User: The target is a GNAT family N-acetyltransferase from Streptomyces: MNAGRYRVTVTTDGAPLIQGWWDDEATARRKFASWVGEHGDRPGARVTLVDEQTGVVLTEWPDAR

The starting antibody Fv, with heavy (HC) and light (LC) chains each numbered sequentially: VH: QVQLVQSGAEVKKPGSSVKVSCKASGGKIRRLEISWVRQAPGQGLEWMGWIFPIFRSTNYAQKFQGRVIITADESSNTAYMELNSLKSEDTAVYYCAKLGVDDDSGYSGEPEEPDVIWGQGTMVTVSS VL: DIVLTQTPLSLPVSLGDQASISCRSSQSLLRSNGNTFLHWYLQKPGQSPKLLIYKVSNRLSGVPDRFSGSGSGTDFTLKISRVEAEDLGVYFCSQEDPSARVTFGAGTKLELK

This is the structural model for those sequences.
Amino acid sequence: MNAGRYRVTVTTDGAPLIQGWWDDEATARRKFASWVGEHGDRPGARVTLVDEQTGVVLTEWPDAR
Amino acid sequence: QVQLVQSGAEVKKPGSSVKVSCKASGGKIRRLEISWVRQAPGQGLEWMGWIFPIFRSTNYAQKFQGRVIITADESSNTAYMELNSLKSEDTAVYYCAKLGVDDDSGYSGEPEEPDVIWGQGTMVTVSS
Amino acid sequence: DIVLTQTPLSLPVSLGDQASISCRSSQSLLRSNGNTFLHWYLQKPGQSPKLLIYKVSNRLSGVPDRFSGSGSGTDFTLKISRVEAEDLGVYFCSQEDPSARVTFGAGTKLELK
């Protein structure tokens, strides 16, 4: 069960690779940055940070256009 | 393992500016939340602000708002802290540091100890 | 900004004594999820601060079990059950708020009588 407010997801070519949830936004931001470093070299990698309470994508990598 | 190595000591005149560098190794500065903290001789620690370059964001302590500029340069893997309009009371050791302590609530199977890292410090002396 | 008030500012001890250092915050540090980002550092002369205890009571690996942290809300305590010479120095509490803003207590100097 997803208990945390903030979700970080890594996808590759649209397929999910890993996700996690945290209640603390500062923690979620640091996990976002860490997973960009760990997984960002995969072809077609994308990392997103979502506030599950509002449904808003707070940030993503690479930057959305 | 991330390491933070700072530029050397500086002697400055009142009214001038100082820019201290903080070079990261073992990790990309773009992905680090880097704080600056100073300590006047015999005194306590003062948090000045942080930069988190991947989010293009900074956050400054109210005391330093308007006088401090924190930046990062990804190509040199270096963060910088610039303090303007120096006064004698700005004489201090200036540290860069990775201070964030993560909250592992809501996440299983990967609680980690915090990896708090401090630079070695840079003495800035402001005297006429 | 949150203010942390440490007492005492100077704590003279003999080796083998128990030591107790207080940190009080100007507002509750309890987050809605039950976490509290209150930490303890030790700074020895000529060195950068070193983290000892994070989130009130968690000892960092390598920190001896004679160190313990406790407290909640606004009142926090660091205890050393039997002071050793390597424990001497200045202790700081710190807090991290939801925007990752940090404040420090003024410090407590643990020193020999």

Model: All structures and effects on binding here are computed, not measured, and reflect how a structure prediction model rates the interface.

User: What do HC V101S, D102F and S105Q do together?

Model: The variant is far inferior by the score, with no reliable pose. In the starting design, the template for now, HC Asp102 forms salt bridges with target Arg30 and Lys31. Phenylalanine cannot, though the other changes may also contribute.

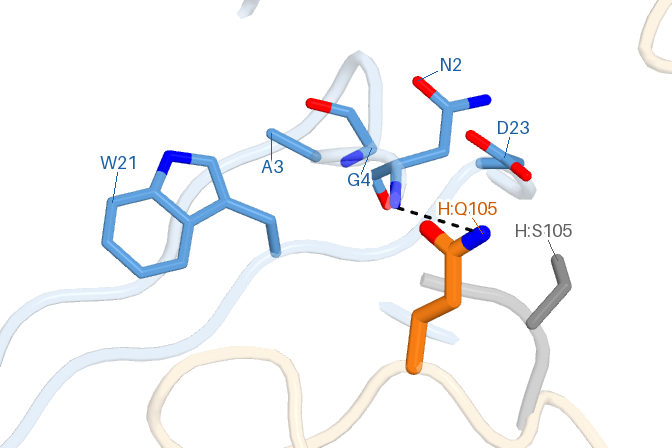
HC S105Q near target Ala3, Trp21 and Asp23, with the old side chain gray, the new orange and the target blue. Throughout, dashed lines are the polar contacts of just the one model drawn; some don't hold up in repeat predictions, and the text doesn't count them.

User: And HC S105T alone?

Model: It is level with the template, which stays. Both small hydroxyl side chains only graze target Trp21, Trp22 and Asp23.

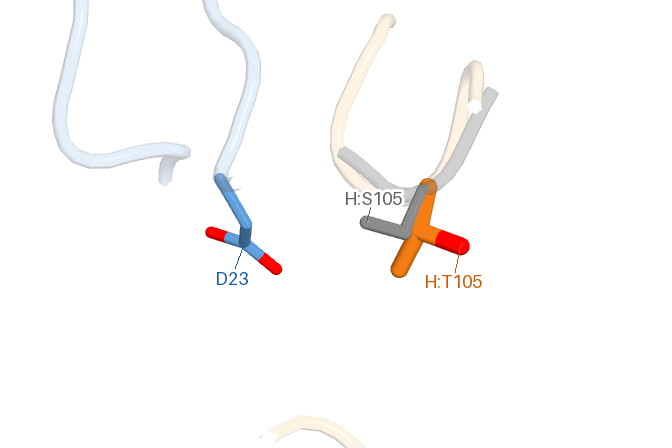
HC S105T beside target Asp23.

User: How about HC G100R?

Model: By the score it is far inferior. HC Gly100 just brushes target Arg30, and with arginine there the complex cannot be placed confidently. A bulky positive side chain probably crowds or repels this basic patch.

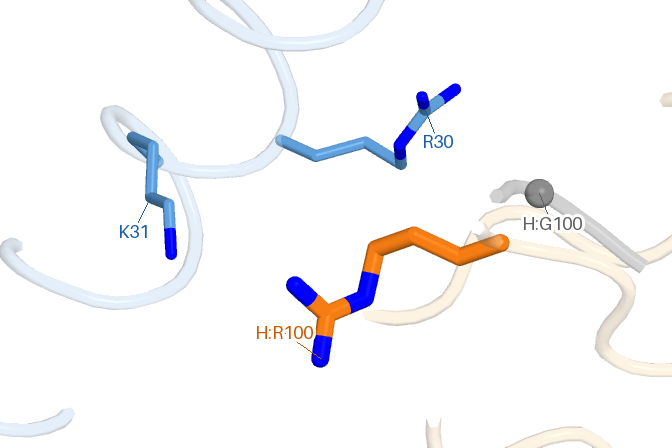
HC G100R with target Arg30 and Lys31.

User: What happens with HC Y107V?

Model: This is greatly inferior, without a dependable pose. HC Tyr107 rests against target Gly20 and Trp22, and valine is probably too short to cover that surface.

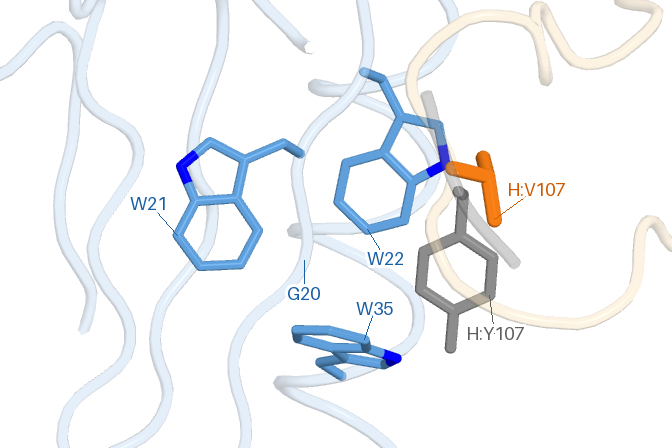
HC Y107V laid onto the template's pose, near target Gly20, Trp21, Trp22 and Trp35.

User: And LC F37Y?

Model: The score puts it far below the template. LC Phe37 lies against target Asp24, whereas tyrosine only skims target Thr27. HC Val101 and Asp102 also lose their bonds to target Arg30, suggesting that the added hydroxyl disturbs the neighboring loop.

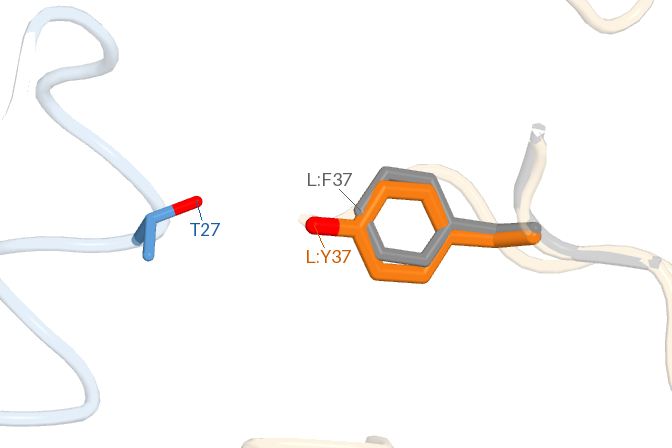
LC F37Y near target Thr27, with the old binder laid onto the new pose.

User: What about LC F37N?

Model: It too is far inferior. Asparagine makes no lasting target contact, and the HC Val101 backbone bond to target Arg30 disappears. The position seems to need a ring with no polar tip.

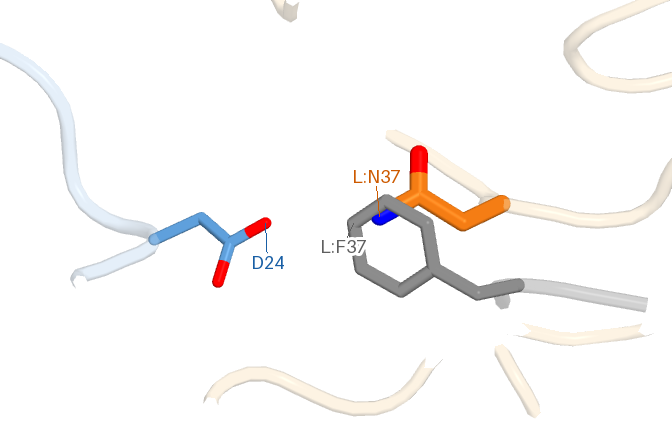
LC F37N beside target Asp24.

User: How does HC F55A fare?

Model: It is inferior by a wide margin. HC Phe55 covers target Arg29, Phe32 and Thr59, while alanine hardly reaches target Ala33. The pose shifts, and HC Arg31 leaves target Ala33 and Val36, so a sizeable side chain here probably steadies the binder.

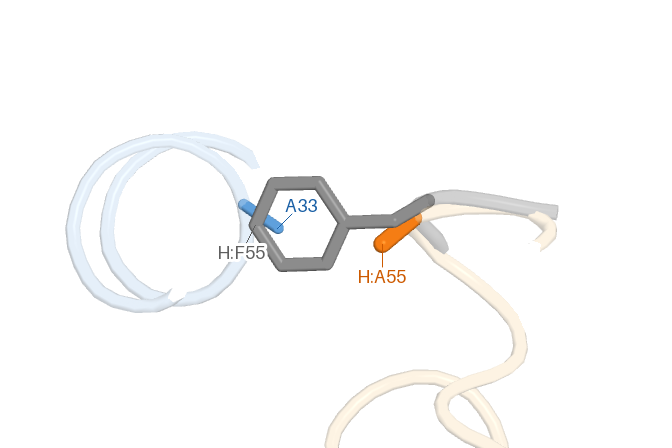
HC F55A near target Ala33, with the old binder laid onto the new pose.

User: What of HC E33Q, D102V and G106N?

Model: The set is inferior by the score. HC Gln33 replaces a salt bridge to target Arg30 with a hydrogen bond. HC Val102 still touches target Thr27 but gives up the bridges to target Arg30 and Lys31. The lost charge pairing may outweigh a new backbone bond between HC Asn106 and target Trp21.

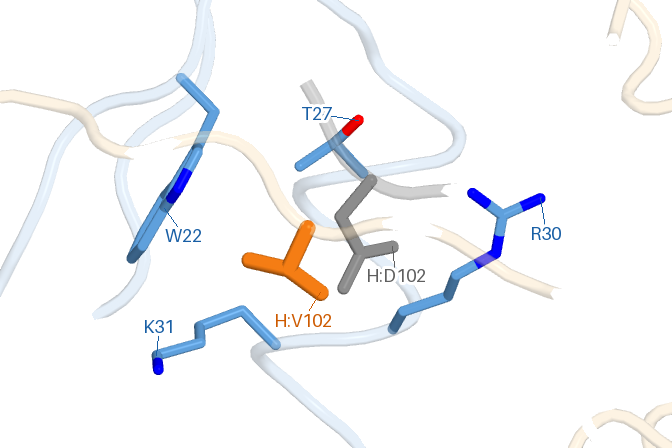
HC D102V among target Trp22, Thr27, Arg30 and Lys31.

User: And HC F52S, R56H and G106R?

Model: These are far inferior, leaving the pose uncertain. They remove the HC Phe52 ring from target Arg29, Arg30 and Ala33, and the arginine that pairs with target Asp63, while adding bulk near target Trp21. Any of these could be responsible.

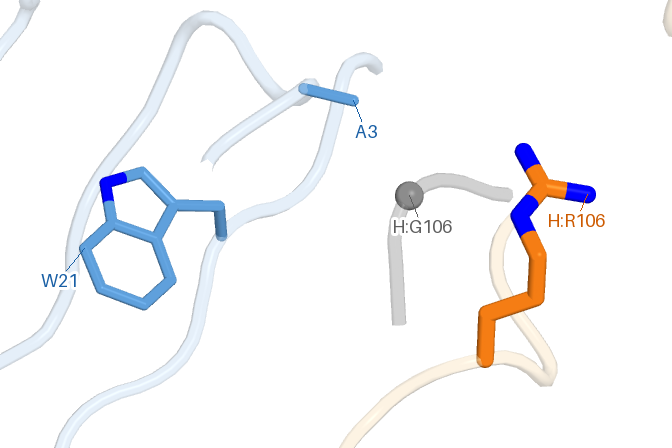
HC G106R laid onto the template's pose, near target Ala3 and Trp21.

User: What about HC D103V and G106L with LC E96W?

Model: By the score they are much inferior, and no trustworthy pose emerges. In the template, HC Asp103 touches target Asp24 and LC Glu96 pairs with target Arg30. Three greasy replacements probably suit this polar area poorly.

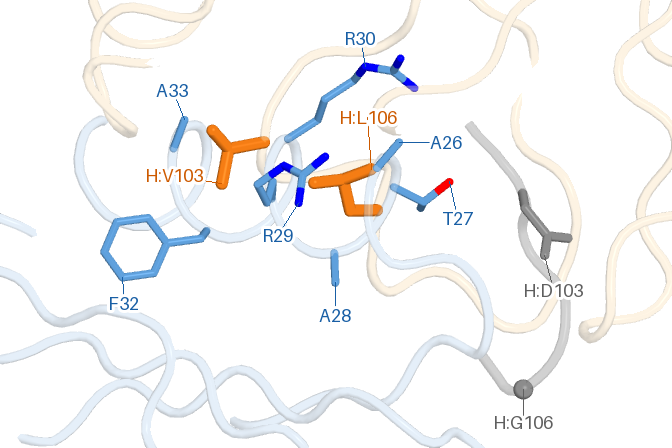
HC G106L and D103V laid onto the template's pose, with target Ala26 to Arg30, Phe32 and Ala33.

User: How do HC F55E and D103E do with LC N33K?

Model: This variant is superior by the score and becomes the template. HC Glu103 reaches farther than aspartate, lying along target Trp22, Asp23, Asp24 and Thr27 and hydrogen bonding to the backbone of both aspartates, despite the like charge of Asp23. LC Lys33 adds a salt bridge to target Asp23. HC Glu55 gains one to target Arg29 but loses target Phe32. This variant alone cannot apportion the credit.

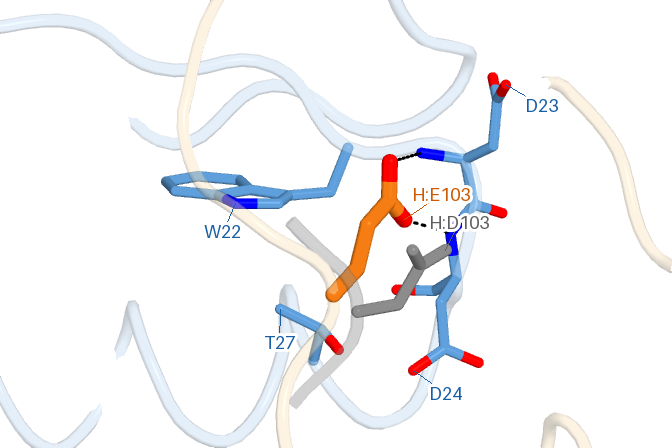
HC D103E with target Trp22, Asp23, Asp24 and Thr27.

User: On that template, what about HC V101L, D102A and S105A?

Model: They are far inferior, with no convincing pose. Alanine cannot keep the HC Asp102 bridges to target Arg30 and Lys31, a plausible cause, though not an isolated one.

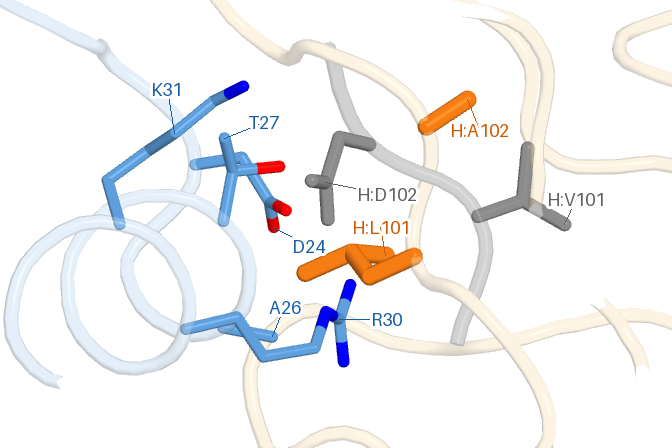
HC D102A and V101L laid onto the template's pose, near target Thr27, Arg30 and Lys31.

User: And HC E103D?

Model: The score rates it far inferior. Aspartate keeps only the backbone bond to target Thr27, and LC Lys33 loses its bridge to target Asp23. With the charge unchanged, glutamate's extra length appears to be what matters.

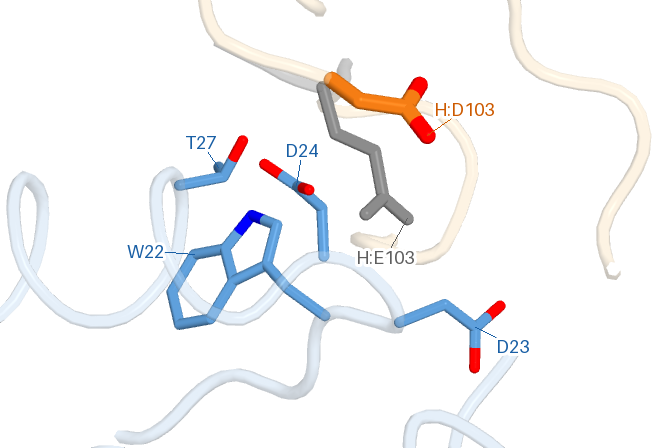
HC E103D beside target Trp22, Asp23, Asp24 and Thr27.

User: What do HC E103Y and S105Y do with LC F37N?

Model: They are greatly inferior, and the pose is unresolved. The HC Glu103 carboxylate is gone, and a large ring replaces serine beside target Trp22. LC F37N, which removes the ring against target Asp24, was already costly alone, so the tyrosines cannot be judged separately.

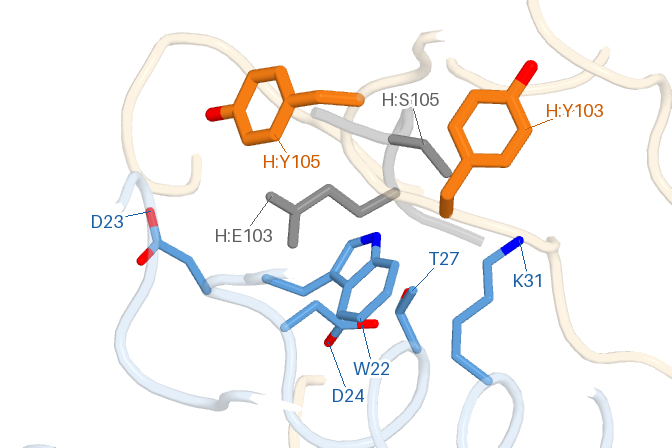
HC E103Y and S105Y laid onto the template's pose, near target Trp22, Asp23, Asp24 and Lys31.

User: How about HC R56Y and S105K with LC P98E?

Model: This combination is far inferior by the score and has no credible pose. LC Pro98 shares a backbone hydrogen bond with target Ala26, and glutamate there might be repelled by target Asp24. Losing the HC Arg56 bridge to target Asp63, or adding lysine beside target Trp22, could also matter.

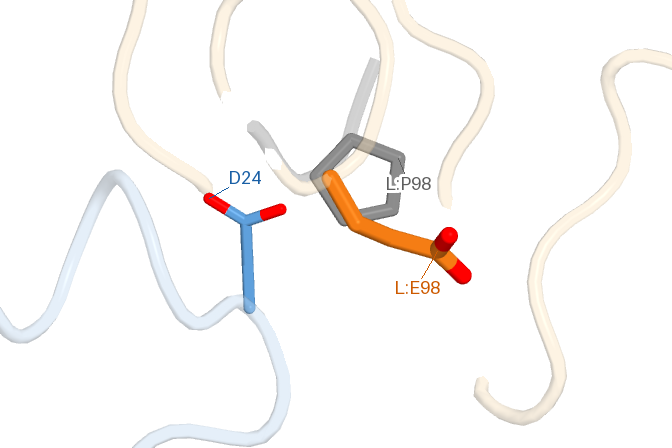
LC P98E near target Asp24.

User: And HC E55F?

Model: It is superior by the score and is carried forward. Phenylalanine gives up the salt bridge but still covers target Arg29 and Thr59, and regains target Phe32. Nonpolar packing seems worth more here than charge pairing, so the earlier three-change gain probably came despite HC Glu55.

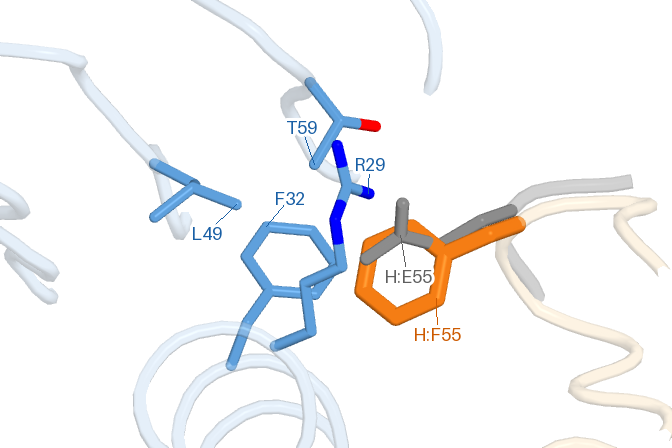
HC E55F with target Arg29, Phe32, Leu49 and Thr59.

User: What about HC R31F and E33Q with LC P98S?

Model: By the score this is superior, making it the new template. HC Phe31 covers target Ala33, Val36 and Gly37 as arginine did, without bringing charge to a nonpolar patch. HC Gln33 trades the salt bridge to target Arg30 for a hydrogen bond, and LC Ser98 restores the backbone bond to target Ala26 that the previous change lost. No single change can be credited.

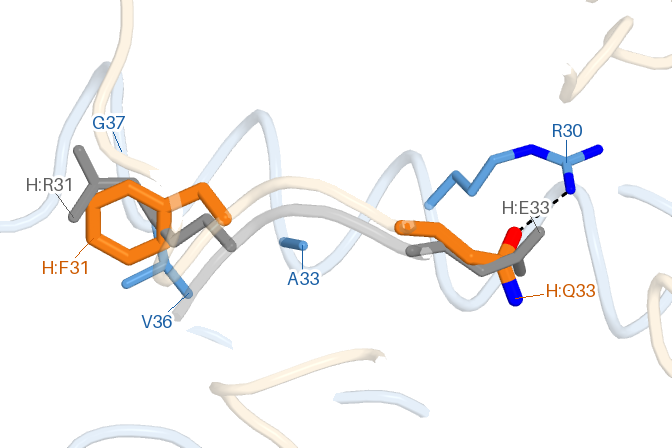
HC R31F and E33Q near target Arg30, Ala33, Val36 and Gly37.

User: And HC F31I?

Model: It is about even by the score, so phenylalanine stays. Isoleucine keeps target Ala33 but not Val36 or Gly37. The contacts do not explain why that costs so little.

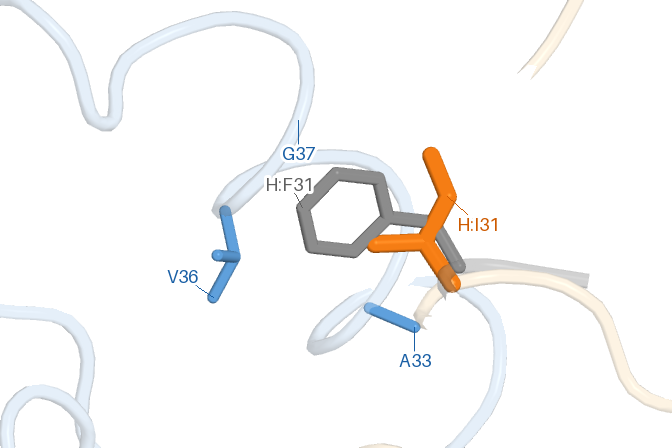
HC F31I beside target Ala33, Val36 and Gly37.

User: Which design is best overall, and what does this target want?

Model: The best carries HC R31F, E33Q and D103E with LC N33K and P98S. It is far superior to the start by the score, with a confidently predicted interface.

Its sequence is: VH: QVQLVQSGAEVKKPGSSVKVSCKASGGKIRFLQISWVRQAPGQGLEWMGWIFPIFRSTNYAQKFQGRVIITADESSNTAYMELNSLKSEDTAVYYCAKLGVDEDSGYSGEPEEPDVIWGQGTMVTVSS VL: DIVLTQTPLSLPVSLGDQASISCRSSQSLLRSKGNTFLHWYLQKPGQSPKLLIYKVSNRLSGVPDRFSGSGSGTDFTLKISRVEAEDLGVYFCSQEDSSARVTFGAGTKLELK

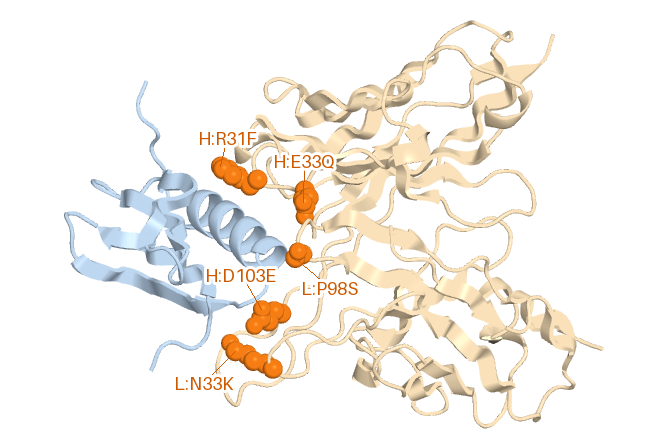
The final complex, target pale blue and binder pale orange, with side chains that differ from the start as orange spheres.

The predictions favor nonpolar cover for the target helix from Arg29 to Gly37, supplied by HC Phe52, Ile54 and especially Phe55, with phenylalanine or isoleucine at HC 31. Target Arg30 and Lys31 are met by the acids HC Asp102, HC Glu112 and LC Glu96, with neutral HC Gln33 alongside. Every variant replacing HC Asp102 is inferior, although it is never changed alone.

At target Asp23 and Asp24, the predictions favor HC Glu103, long enough to reach their backbone, with LC Arg31 and Lys33 supplying opposite charges. They also favor keeping HC Gly100, HC Tyr107 and LC Phe37. They argue against arginine at HC 100, shorter side chains at HC 55, 103 or 107, and polar groups at LC 37.